# Reading antibody mutations against a DUF1488 protein

The target is a DUF1488 domain-containing protein from the Rhizobium/Agrobacterium group.

Target sequence: MTVSFPNAARSYDETKQRIRFLGHDGMFEVKFFLNIEALGLDRPVRDLSEADYLKAFDAMRAKILKVAERLYKSRGGNAVNLESSDF

Starting antibody Fv, with heavy (HC) and light (LC) chains each numbered sequentially: VH: QVHLQQSGAELLRPGTSVKMSCKASGYLSLFGSFGWTKQRPGHGLEWIGDIIPALDPVNYNEKFKGKATLTADKSSSTAYMQFSSLTSEDSAIYYCARTYSGPKVPIGFVYWGQGTSVTVSS VL: DIILTQDELSNPVTSGESVSISCRSSKSIKDYRGKTYFNWFLQRPGQSPQLLIYLASNRYSGVSDRFSGSGSGTDFTLEISRVKAEDVGVYYCQQDYESPYTFGGGTKLEIK

This is the structural model for those sequences.
């Protein structure tokens, strides 16, 4: 199982407090969900905007994608959750 | 370890401005925040605001909004605080501090500079 | 604004004794996950503040196990066992749960 991330799109889900992004295992699309706690922005507590969270995702993207690849290899499936403990 | 080196003491006249600096060295977390506090004798510690250099959002204590301006230079790992329209009430020691902020251990403001003494006198 | 109220110690403490420092918050310092954004700092004479306890009860790296934090919600306590001369200074509680982040007024520890 090998996943790549040719599509850089990502979206913020305020209700679920996570960021969705996509990977591909050949022709198969794999959904990834990053819990925003994994960004490490919870001290001090701030009112951050969607734009702030997406900017943080982009700044941390290389690390996020590396962890996402590792978790896909170990777990498989078409939806993979990334929690702060995975980092 | 992280070390915070603050700029030297300032002797200033009322109505002028001051810009003080806080340079960080060592391992810095990606989304660490520089915070600033004011300490006057008999008044304890008062939070002024903080800035996340990687994201550039500034979070001010409303009391200091318009008075303090926080900026940062990501390339030199240096934070700045500028005070305008100085009065004798601004005479204090000003500390910078930096968070350790990461997905595993959200410790908060753990690294502190040595302080910058500001004296405003006519 | 969240107001943190610290009690004063009435008398200097005898070296080797234990002391409790209390801090009371005007509002609960607990987020939806149960994390308590409450910290303890020590400022020794002539020095910068030093973090002792974060998230109410976690000792920061290198802090002596003589220091123990407890409490949640609105009532918090710092316990110092076997007080030493190096413990002299002002202890501040602090919340970083809600802006503006605030400190308590400080509790001065002196040894007789």
């Amino acid at each position: 199982m090998t996943v790549s991330f040719p599509n850089a799109a990502r979206s913020y889900d305020e209700t679920k407090q996570r960021i969705r992004f996509l990977g591909h295992d050949g022709m198969f699309e794999v959904k990834f969900f990053l819990n925003i706690e994994a960004l490490g922005l919870d001290r001090p507590v701030r009112d951050l905007s969607e734009a702030d969270y997406l900017k943080a995702f982009d700044a941390m993207r290389a690390k996020i994608l590396k962890v996402a690849e590792r978790l896909y290899k170990s777990r498989g499936g078409n939806a993979v959750n990334l929690e702060s403990s995975d980092f | 370890q992280v070390h915070l080196q603050q700029s030297g003491a300032e002797l200033l006249r009322p109505g002028t401005s001051v810009k003080m600096s806080c340079k960080a060295s060592g391992y810095l977390s990606l989304f660490g925040s520089f915070g600033w506090t004011k300490q006057r004798p008999g008044h304890g510690l008062e939070w002024i605001g903080d800035i996340i250099p990687a994201l550039d959002p500034v979070n001010y204590n409303e009391k200091f909004k318009g008075k303090a301006t926080l900026t940062a230079d990501k390339s030199s790992s240096t934070a700045y605080m500028q005070f305008s329209s100085l009065t004798s009430e601004d005479s204090a020691i000003y500390y910078c501090a930096r968070t350790y902020s990461g997905p595993k251990v959200p410790i908060g403001f753990v690294y502190w500079g040595q302080g910058t003494s500001v004296t405003v006198s006519s | 604004d969240i107001i943190l109220t610290q009690d004063e110690l009435s008398n200097p403490v005898t070296s080797g004794e234990s002391v409790s420092i209390s801090c009371r918050s005007s509002k609960s310092i607990k987020d939806y996950r149960g994390k308590t954004y409450f910290n303890w700092f020590l400022q020794r004479p002539g020095q910068s503040p030093q973090l002792l306890i974060y998230l109410a009860s976690n000792r920061y790296s290198g802090v002596s196990d003589r220091f123990s934090g407890s409490g949640s919600g609105t009532d918090f306590t710092l316990e110092i066992s076997r007080v030493k001369a190096e413990d002299v200074g002002v202890y501040y509680c602090q919340q970083d749960y809600e802006s503006p982040y605030t400190f308590g007024g400080g509790t001065k520890l002196e040894i007789k």

Every structure here, and every gain, loss or neutral effect, is computed rather than measured.

## 1. Light-chain position 97

With the starting design as the baseline, what does LC Y97F do in CDR-L3?

Result: The mutation is predicted to be neutral. Either ring only grazes target Val45, so the hydroxyl seems dispensable. The baseline stays.

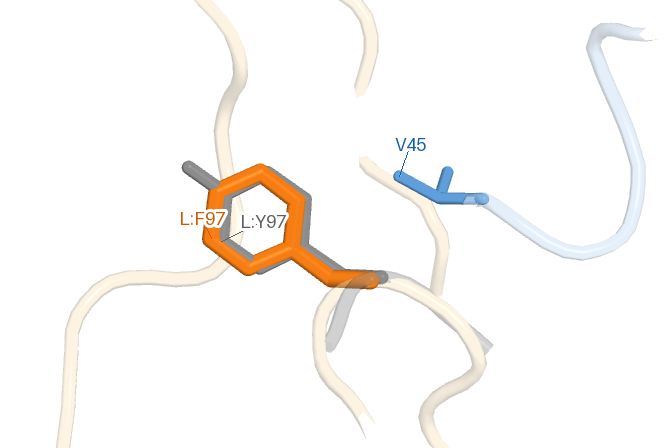
LC Y97F near target Val45, with the old side chain gray, the new one orange and target residues blue. Throughout, dashed lines are the polar contacts of just the one model drawn; some don't hold up in repeat predictions, and the text doesn't count them.

## 2. Heavy-chain position 106

How does HC P106Q fare in CDR-H3?

Result: Stability is predicted to change little, and the baseline stands. Proline packs against target Arg43 and hydrogen-bonds to it through the backbone, whereas glutamine merely brushes target Gly40, Leu41 and Asp42. New hydrogen bonds from HC Ser33 and Ser101 may compensate.

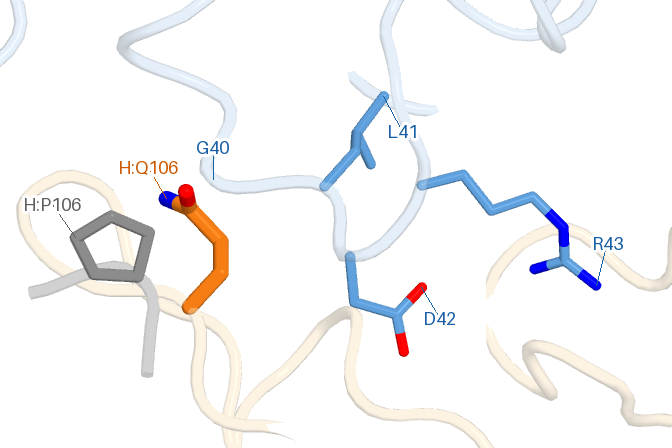
HC P106Q with target Gly40, Leu41, Asp42 and Arg43.

## 3. Heavy-chain positions 31 and 101, light-chain position 55

What follows from HC F31G + HC S101R + LC L55Y, in CDR-H1, H3 and L2?

Result: The variant is predicted to destabilize the complex and is dropped. It yields no reliable pose. In the baseline, HC Phe31 covers target Leu39, Leu41, Ala56, Ala59 and Met60, HC Ser101 hydrogen-bonds to the target Gly40 backbone, and LC Leu55 skims target Arg43. Glycine cannot cover a hydrophobic patch, but any of these mutations could contribute.

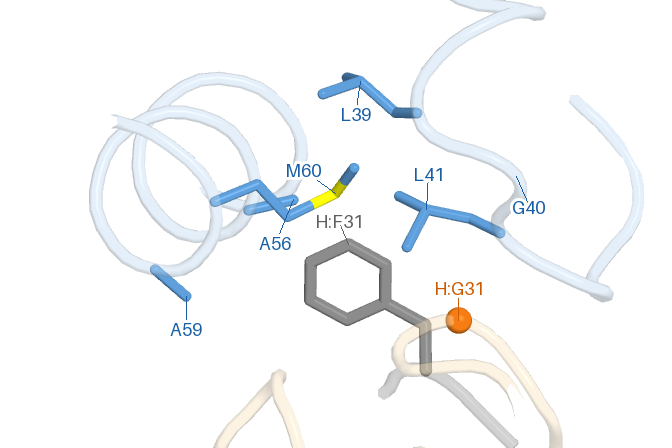
HC F31G with target Leu39, Leu41, Ala56, Ala59 and Met60.

## 4. Heavy-chain position 106

What about HC P106T in CDR-H3?

Result: The predicted effect is neutral, leaving the baseline unchanged. Threonine keeps the packing on target Arg43 and trades the backbone hydrogen bond for one to target Asp42. This position apparently tolerates uncharged polar side chains.

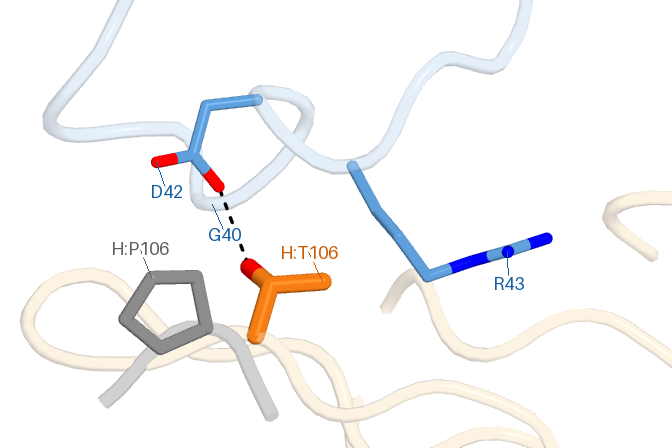
HC P106T with target Gly40, Asp42 and Arg43.

## 5. Heavy-chain position 57

How does the complex respond to HC P57V in CDR-H2?

Result: This variant is computed to be neutral and is not kept. Proline makes no consistent contact, and valine just reaches target Asp52 and Lys55. The pose moves, with HC Asp50 and Ile52 switching from target Arg46 to Arg43, apparently an even exchange.

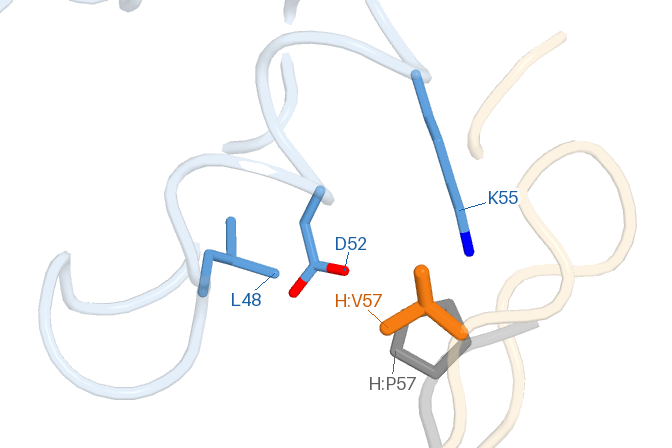
HC P57V with target Leu48, Asp52 and Lys55.

## 6. Heavy-chain positions 31, 33 and 107

What comes of HC F31Y + S33I + I107Y, in CDR-H1 and H3?

Result: The combination is predicted to be strongly deleterious, so the baseline stays. No dependable pose emerges. Tyrosine brings a hydroxyl to HC Phe31's greasy site, and larger residues replace HC Ser33, near target Pro44 and Arg46, and HC Ile107, near target Arg43. Crowding is plausible, though no mutation can be singled out.

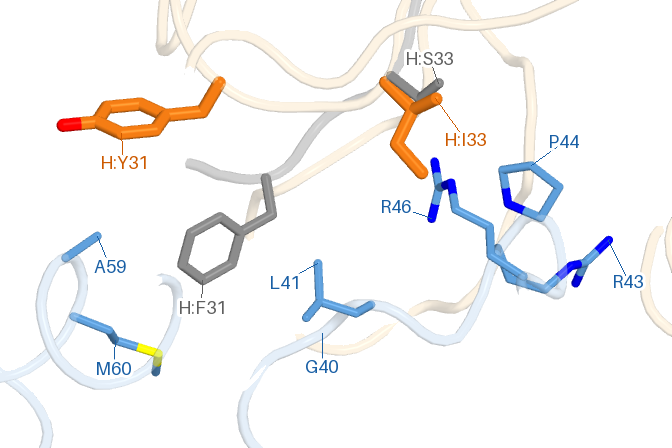
HC F31Y + S33I laid onto the baseline pose, with target Leu41, Pro44, Arg46 and Met60.

## 7. Heavy-chain position 55

What does HC L55R do in CDR-H2?

Result: It is predicted to destabilize the complex severely and is discarded. Leucine rests against target Leu41, Lys55 and Ala56, with a backbone hydrogen bond to that lysine. Arginine gives no trustworthy pose, probably because its charge suits neither the nonpolar surface nor the neighboring positive charge.

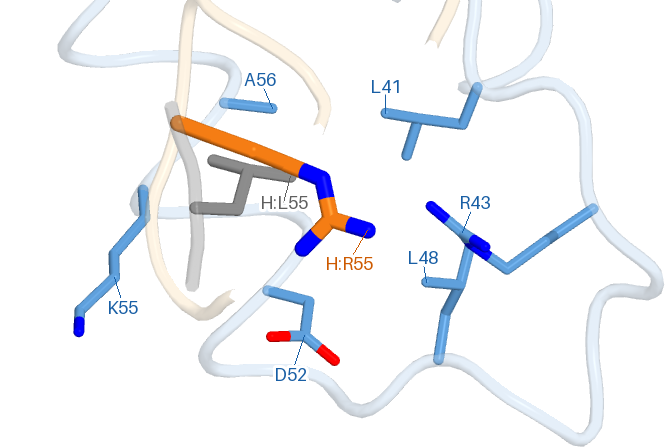
HC L55R with target Leu41, Lys55 and Ala56.

## 8. Heavy-chain position 33

How does HC S33D fare in CDR-H1?

Result: The mutation is computed to be unfavorable and is not kept. Serine lightly touches target Pro44 and Arg46, while aspartate forms salt bridges with target Arg43 and Arg46. However, HC Pro106 loses target Arg43, and HC Phe109 loses target Pro44. New salt bridges may not repay the contacts they displace.

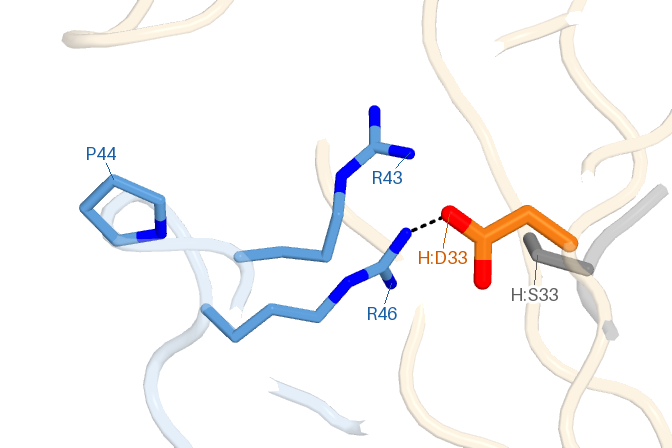
HC S33D with target Arg43, Pro44 and Arg46.

## 9. Light-chain position 39

What is the effect of LC N39L in CDR-L1?

Result: The predicted effect is deleterious, and the baseline holds. Asparagine hydrogen-bonds to target Arg43, which leucine's side chain cannot do. The pose shifts, and contacts with target Arg46 and Met60 are lost, suggesting that this bond helps align the interface.

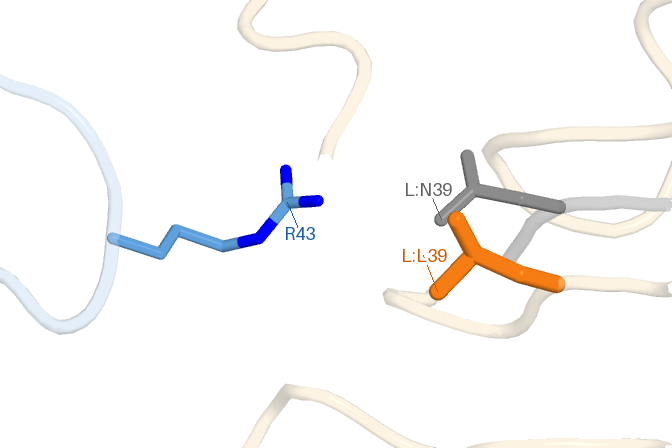
LC N39L with target Arg43.

## 10. Light-chain position 96

What happens with LC D96W in CDR-L3?

Result: The variant is predicted to be neutral and is not adopted. Tryptophan keeps aspartate's packing on target Pro44 but loses the salt bridge to target Arg43 and the backbone hydrogen bond to target Val45. In a shifted pose, HC Asp50 takes over that arginine, which may offset the loss.

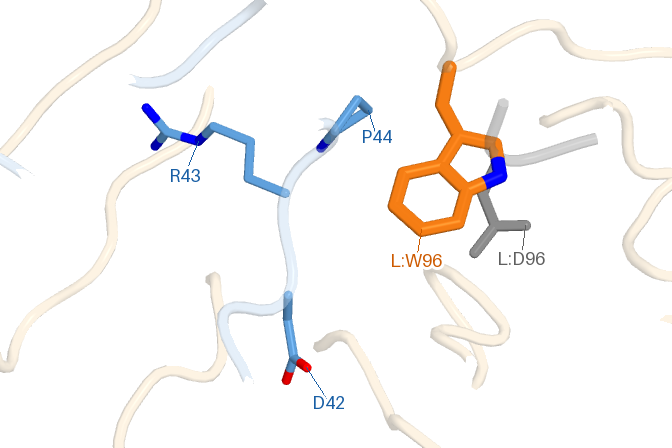
LC D96W with target Asp42, Arg43 and Pro44.

## 11. Heavy-chain positions 102, 104 and 106

What follows from HC G102S + K104R + P106T in CDR-H3?

Result: The set is predicted to stabilize the complex and becomes the baseline. HC Ser102, like the glycine, only grazes target Gly40. The lysine hydrogen-bonds to the target Phe87 backbone, and HC Arg104, with its broader donor group, reaches target Ser85's backbone too. HC Thr106 packs on target Gly40 and Arg43, and HC Pro103 gains target Met60. Since P106T alone is neutral, the gain probably needs at least one of its companions.

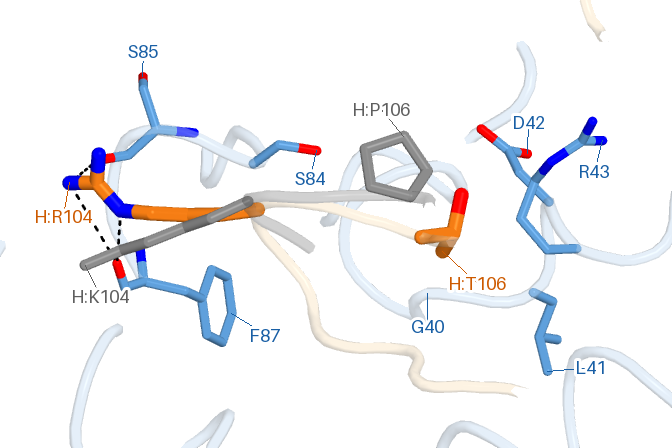
HC P106T + K104R with target Gly40, Arg43, Ser85 and Phe87.

## 12. Heavy-chain positions 55, 99 and 103

How does HC L55F + T99M + P103Y fare, in CDR-H2 and H3?

Result: It is computed to be highly unfavorable and is dropped. No credible pose is found. In the baseline, HC Leu55 lies against target Leu41, Lys55 and Ala56, HC Thr99 brushes target Arg43 and Pro44, and HC Pro103 nestles among target Ala38, Met60 and Phe87. Every replacement is larger, so overfilling is plausible, but the effects cannot be separated.

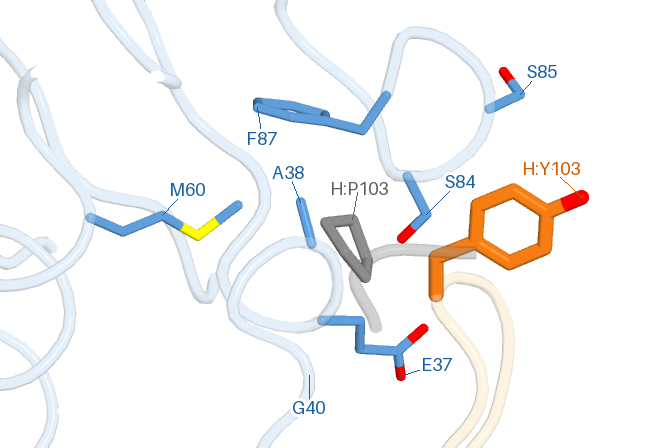
HC P103Y with target Ala38, Met60, Ser84 and Phe87.

## 13. Heavy-chain position 101

What does HC S101K do in CDR-H3?

Result: A large destabilization is predicted, so serine stays. Its hydrogen bond to the target Gly40 backbone gives way to glancing contacts with target Gly40, Leu41 and Arg43. A long cation probably fits poorly here, consistent with variant 3, which carries arginine at this position.

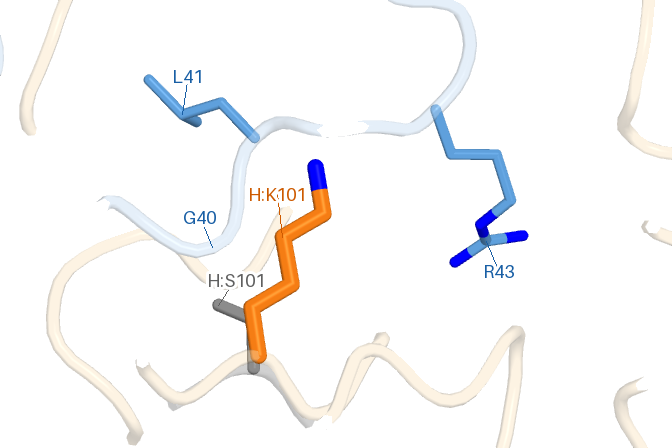
HC S101K with target Gly40, Leu41 and Arg43.

## 14. Heavy-chain position 57

How does HC P57V, in CDR-H2, fare on the current baseline?

Result: It is predicted to be beneficial and joins the baseline. Valine now packs against target Asp52, where proline has no regular partner. HC Thr106 gains a hydrogen bond to the target Leu41 backbone, and HC Asp50 replaces LC Asp96 in pairing with target Arg43. Given the neutral variant 5, the benefit appears to depend on the altered CDR-H3.

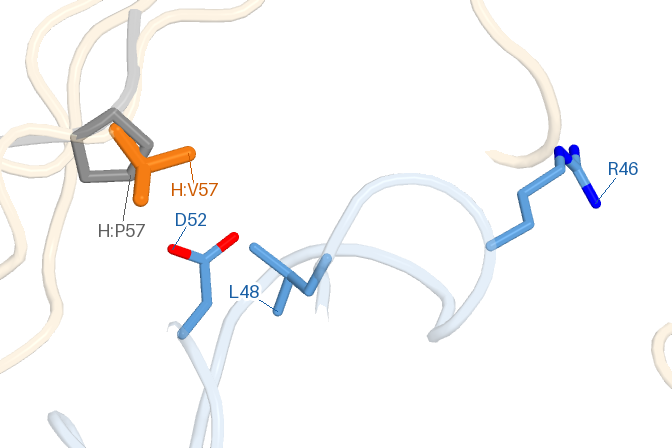
HC P57V with target Arg46, Leu48 and Asp52.

## 15. Heavy-chain position 31

What is the effect of HC F31V in CDR-H1?

Result: The mutation is computed to be unfavorable and is set aside. Valine retains target Leu41, Ala56 and Met60 and adds Gly40, but no longer reaches Leu39 or Ala59. Hydrogen bonds to target Asp42 also disappear. Hydrophobicity alone seems insufficient without the ring's breadth.

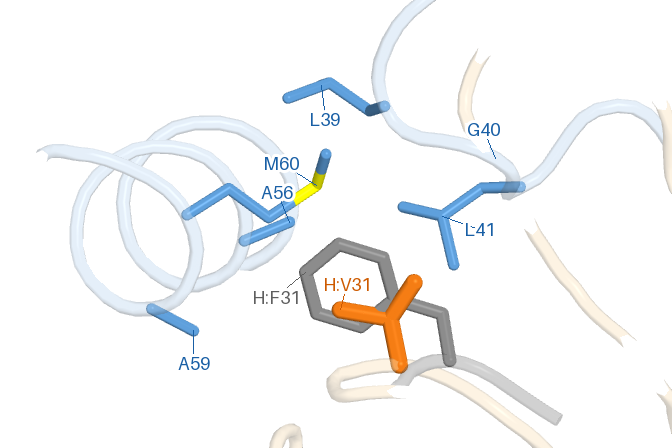
HC F31V with target Leu39, Gly40, Leu41, Ala56, Ala59 and Met60.

## 16. Light-chain position 98

What comes of LC E98G in CDR-L3?

Result: The prediction is neutral, and the baseline remains. Glutamate only skims target Arg46, and glycine only skims target Val45, so the acid probably contributes little.

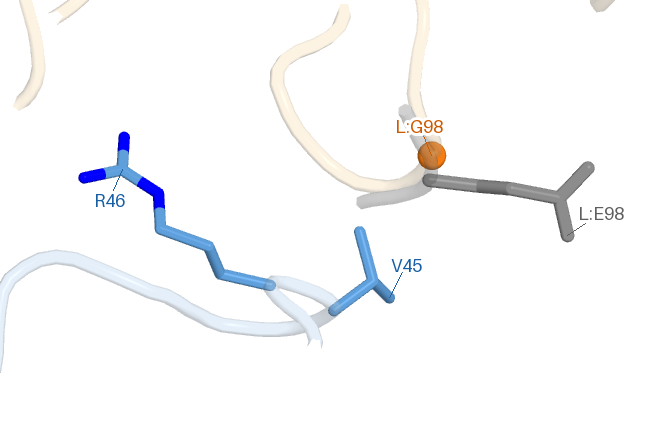
LC E98G with target Val45 and Arg46.

## 17. Light-chain position 98

And what about LC E98K in the same loop?

Result: This variant is predicted to stabilize the complex and becomes the baseline. Lysine makes no lasting target contact, so its own interactions do not explain the gain, and the glycine result argues against simple removal of the acid. The effect may be indirect: HC Ser33, Asp50 and Ile52 gather around target Arg46, while some bonds to target Asp42 and Arg43 are lost.

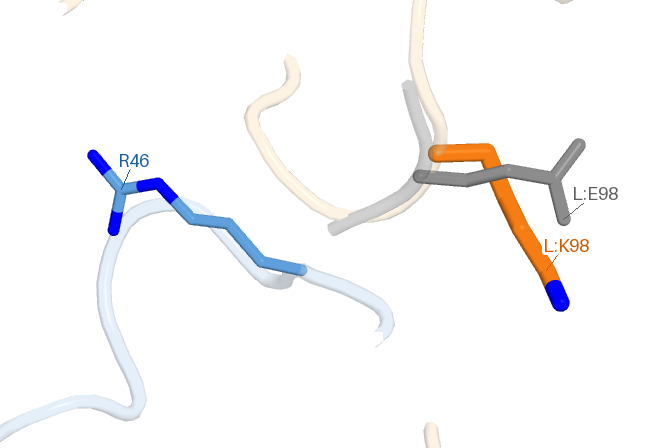
LC E98K with target Arg46.

## 18. Heavy-chain position 102

What does HC S102R do in CDR-H3?

Result: It is predicted to be strongly deleterious and is not kept. Both residues hardly touch target Gly40, but HC Pro103 loses target Met60 and Ser84, and HC Thr106 loses target Gly40. A bulky, charged residue may distort a loop that accommodates glycine or serine.

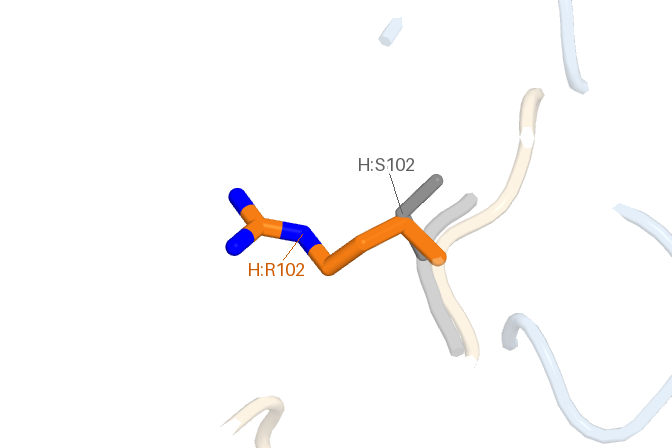
HC S102R, with no target residue close enough to be drawn.

## What does this target want from a binder?

The best design is variant 17, carrying HC P57V + G102S + K104R + P106T and LC E98K. Its interface is confidently modelled, and its complex is predicted to be far more stable than the starting one.

Final sequences: VH: QVHLQQSGAELLRPGTSVKMSCKASGYLSLFGSFGWTKQRPGHGLEWIGDIIPALDVVNYNEKFKGKATLTADKSSSTAYMQFSSLTSEDSAIYYCARTYSSPRVTIGFVYWGQGTSVTVSS VL: DIILTQDELSNPVTSGESVSISCRSSKSIKDYRGKTYFNWFLQRPGQSPQLLIYLASNRYSGVSDRFSGSGSGTDFTLEISRVKAEDVGVYYCQQDYKSPYTFGGGTKLEIK

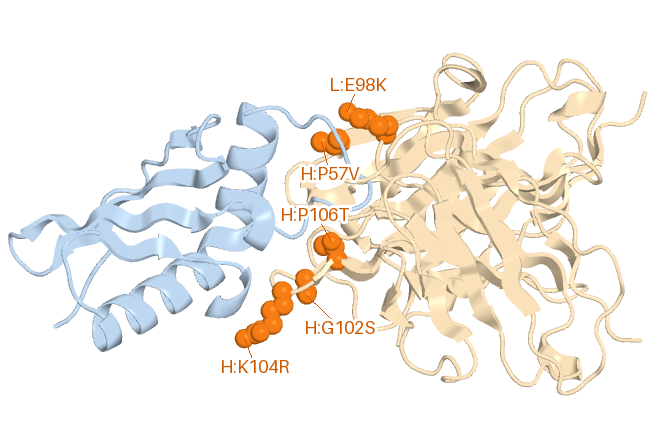
The final complex, with the target pale blue, the binder pale orange and side chains that differ from the start as orange spheres.

On the helical patch around target Leu39, Ala56, Ala59 and Met60, the predictions favor nonpolar cover: a broad phenylalanine at HC 31, flanked by HC Leu30 and Leu55.

Along the target loop from Gly40 to Arg46, they favor well-placed polar partners. Target Arg43 meets LC Asn39 and the more replaceable LC Asp96, target Arg46 meets HC Ser33 and Asp50, and target Asp42 meets LC Lys35 and HC Thr106. HC Phe109, LC Tyr37 and LC Tyr101 add aromatic packing around target Pro44 and Val45.

In CDR-H3, the favored pattern has small residues at HC 101 and 102, proline at 103, and arginine at 104 bonding to the target's C-terminal backbone. HC Val57 and LC Lys98 are favored in this context, though neither is a main contact in the final model.

The predictions argue against long cations at HC 55, 101 or 102, shrinking HC Phe31, placing aspartate at HC 33, making LC 39 nonpolar, and enlarging several interface residues at once.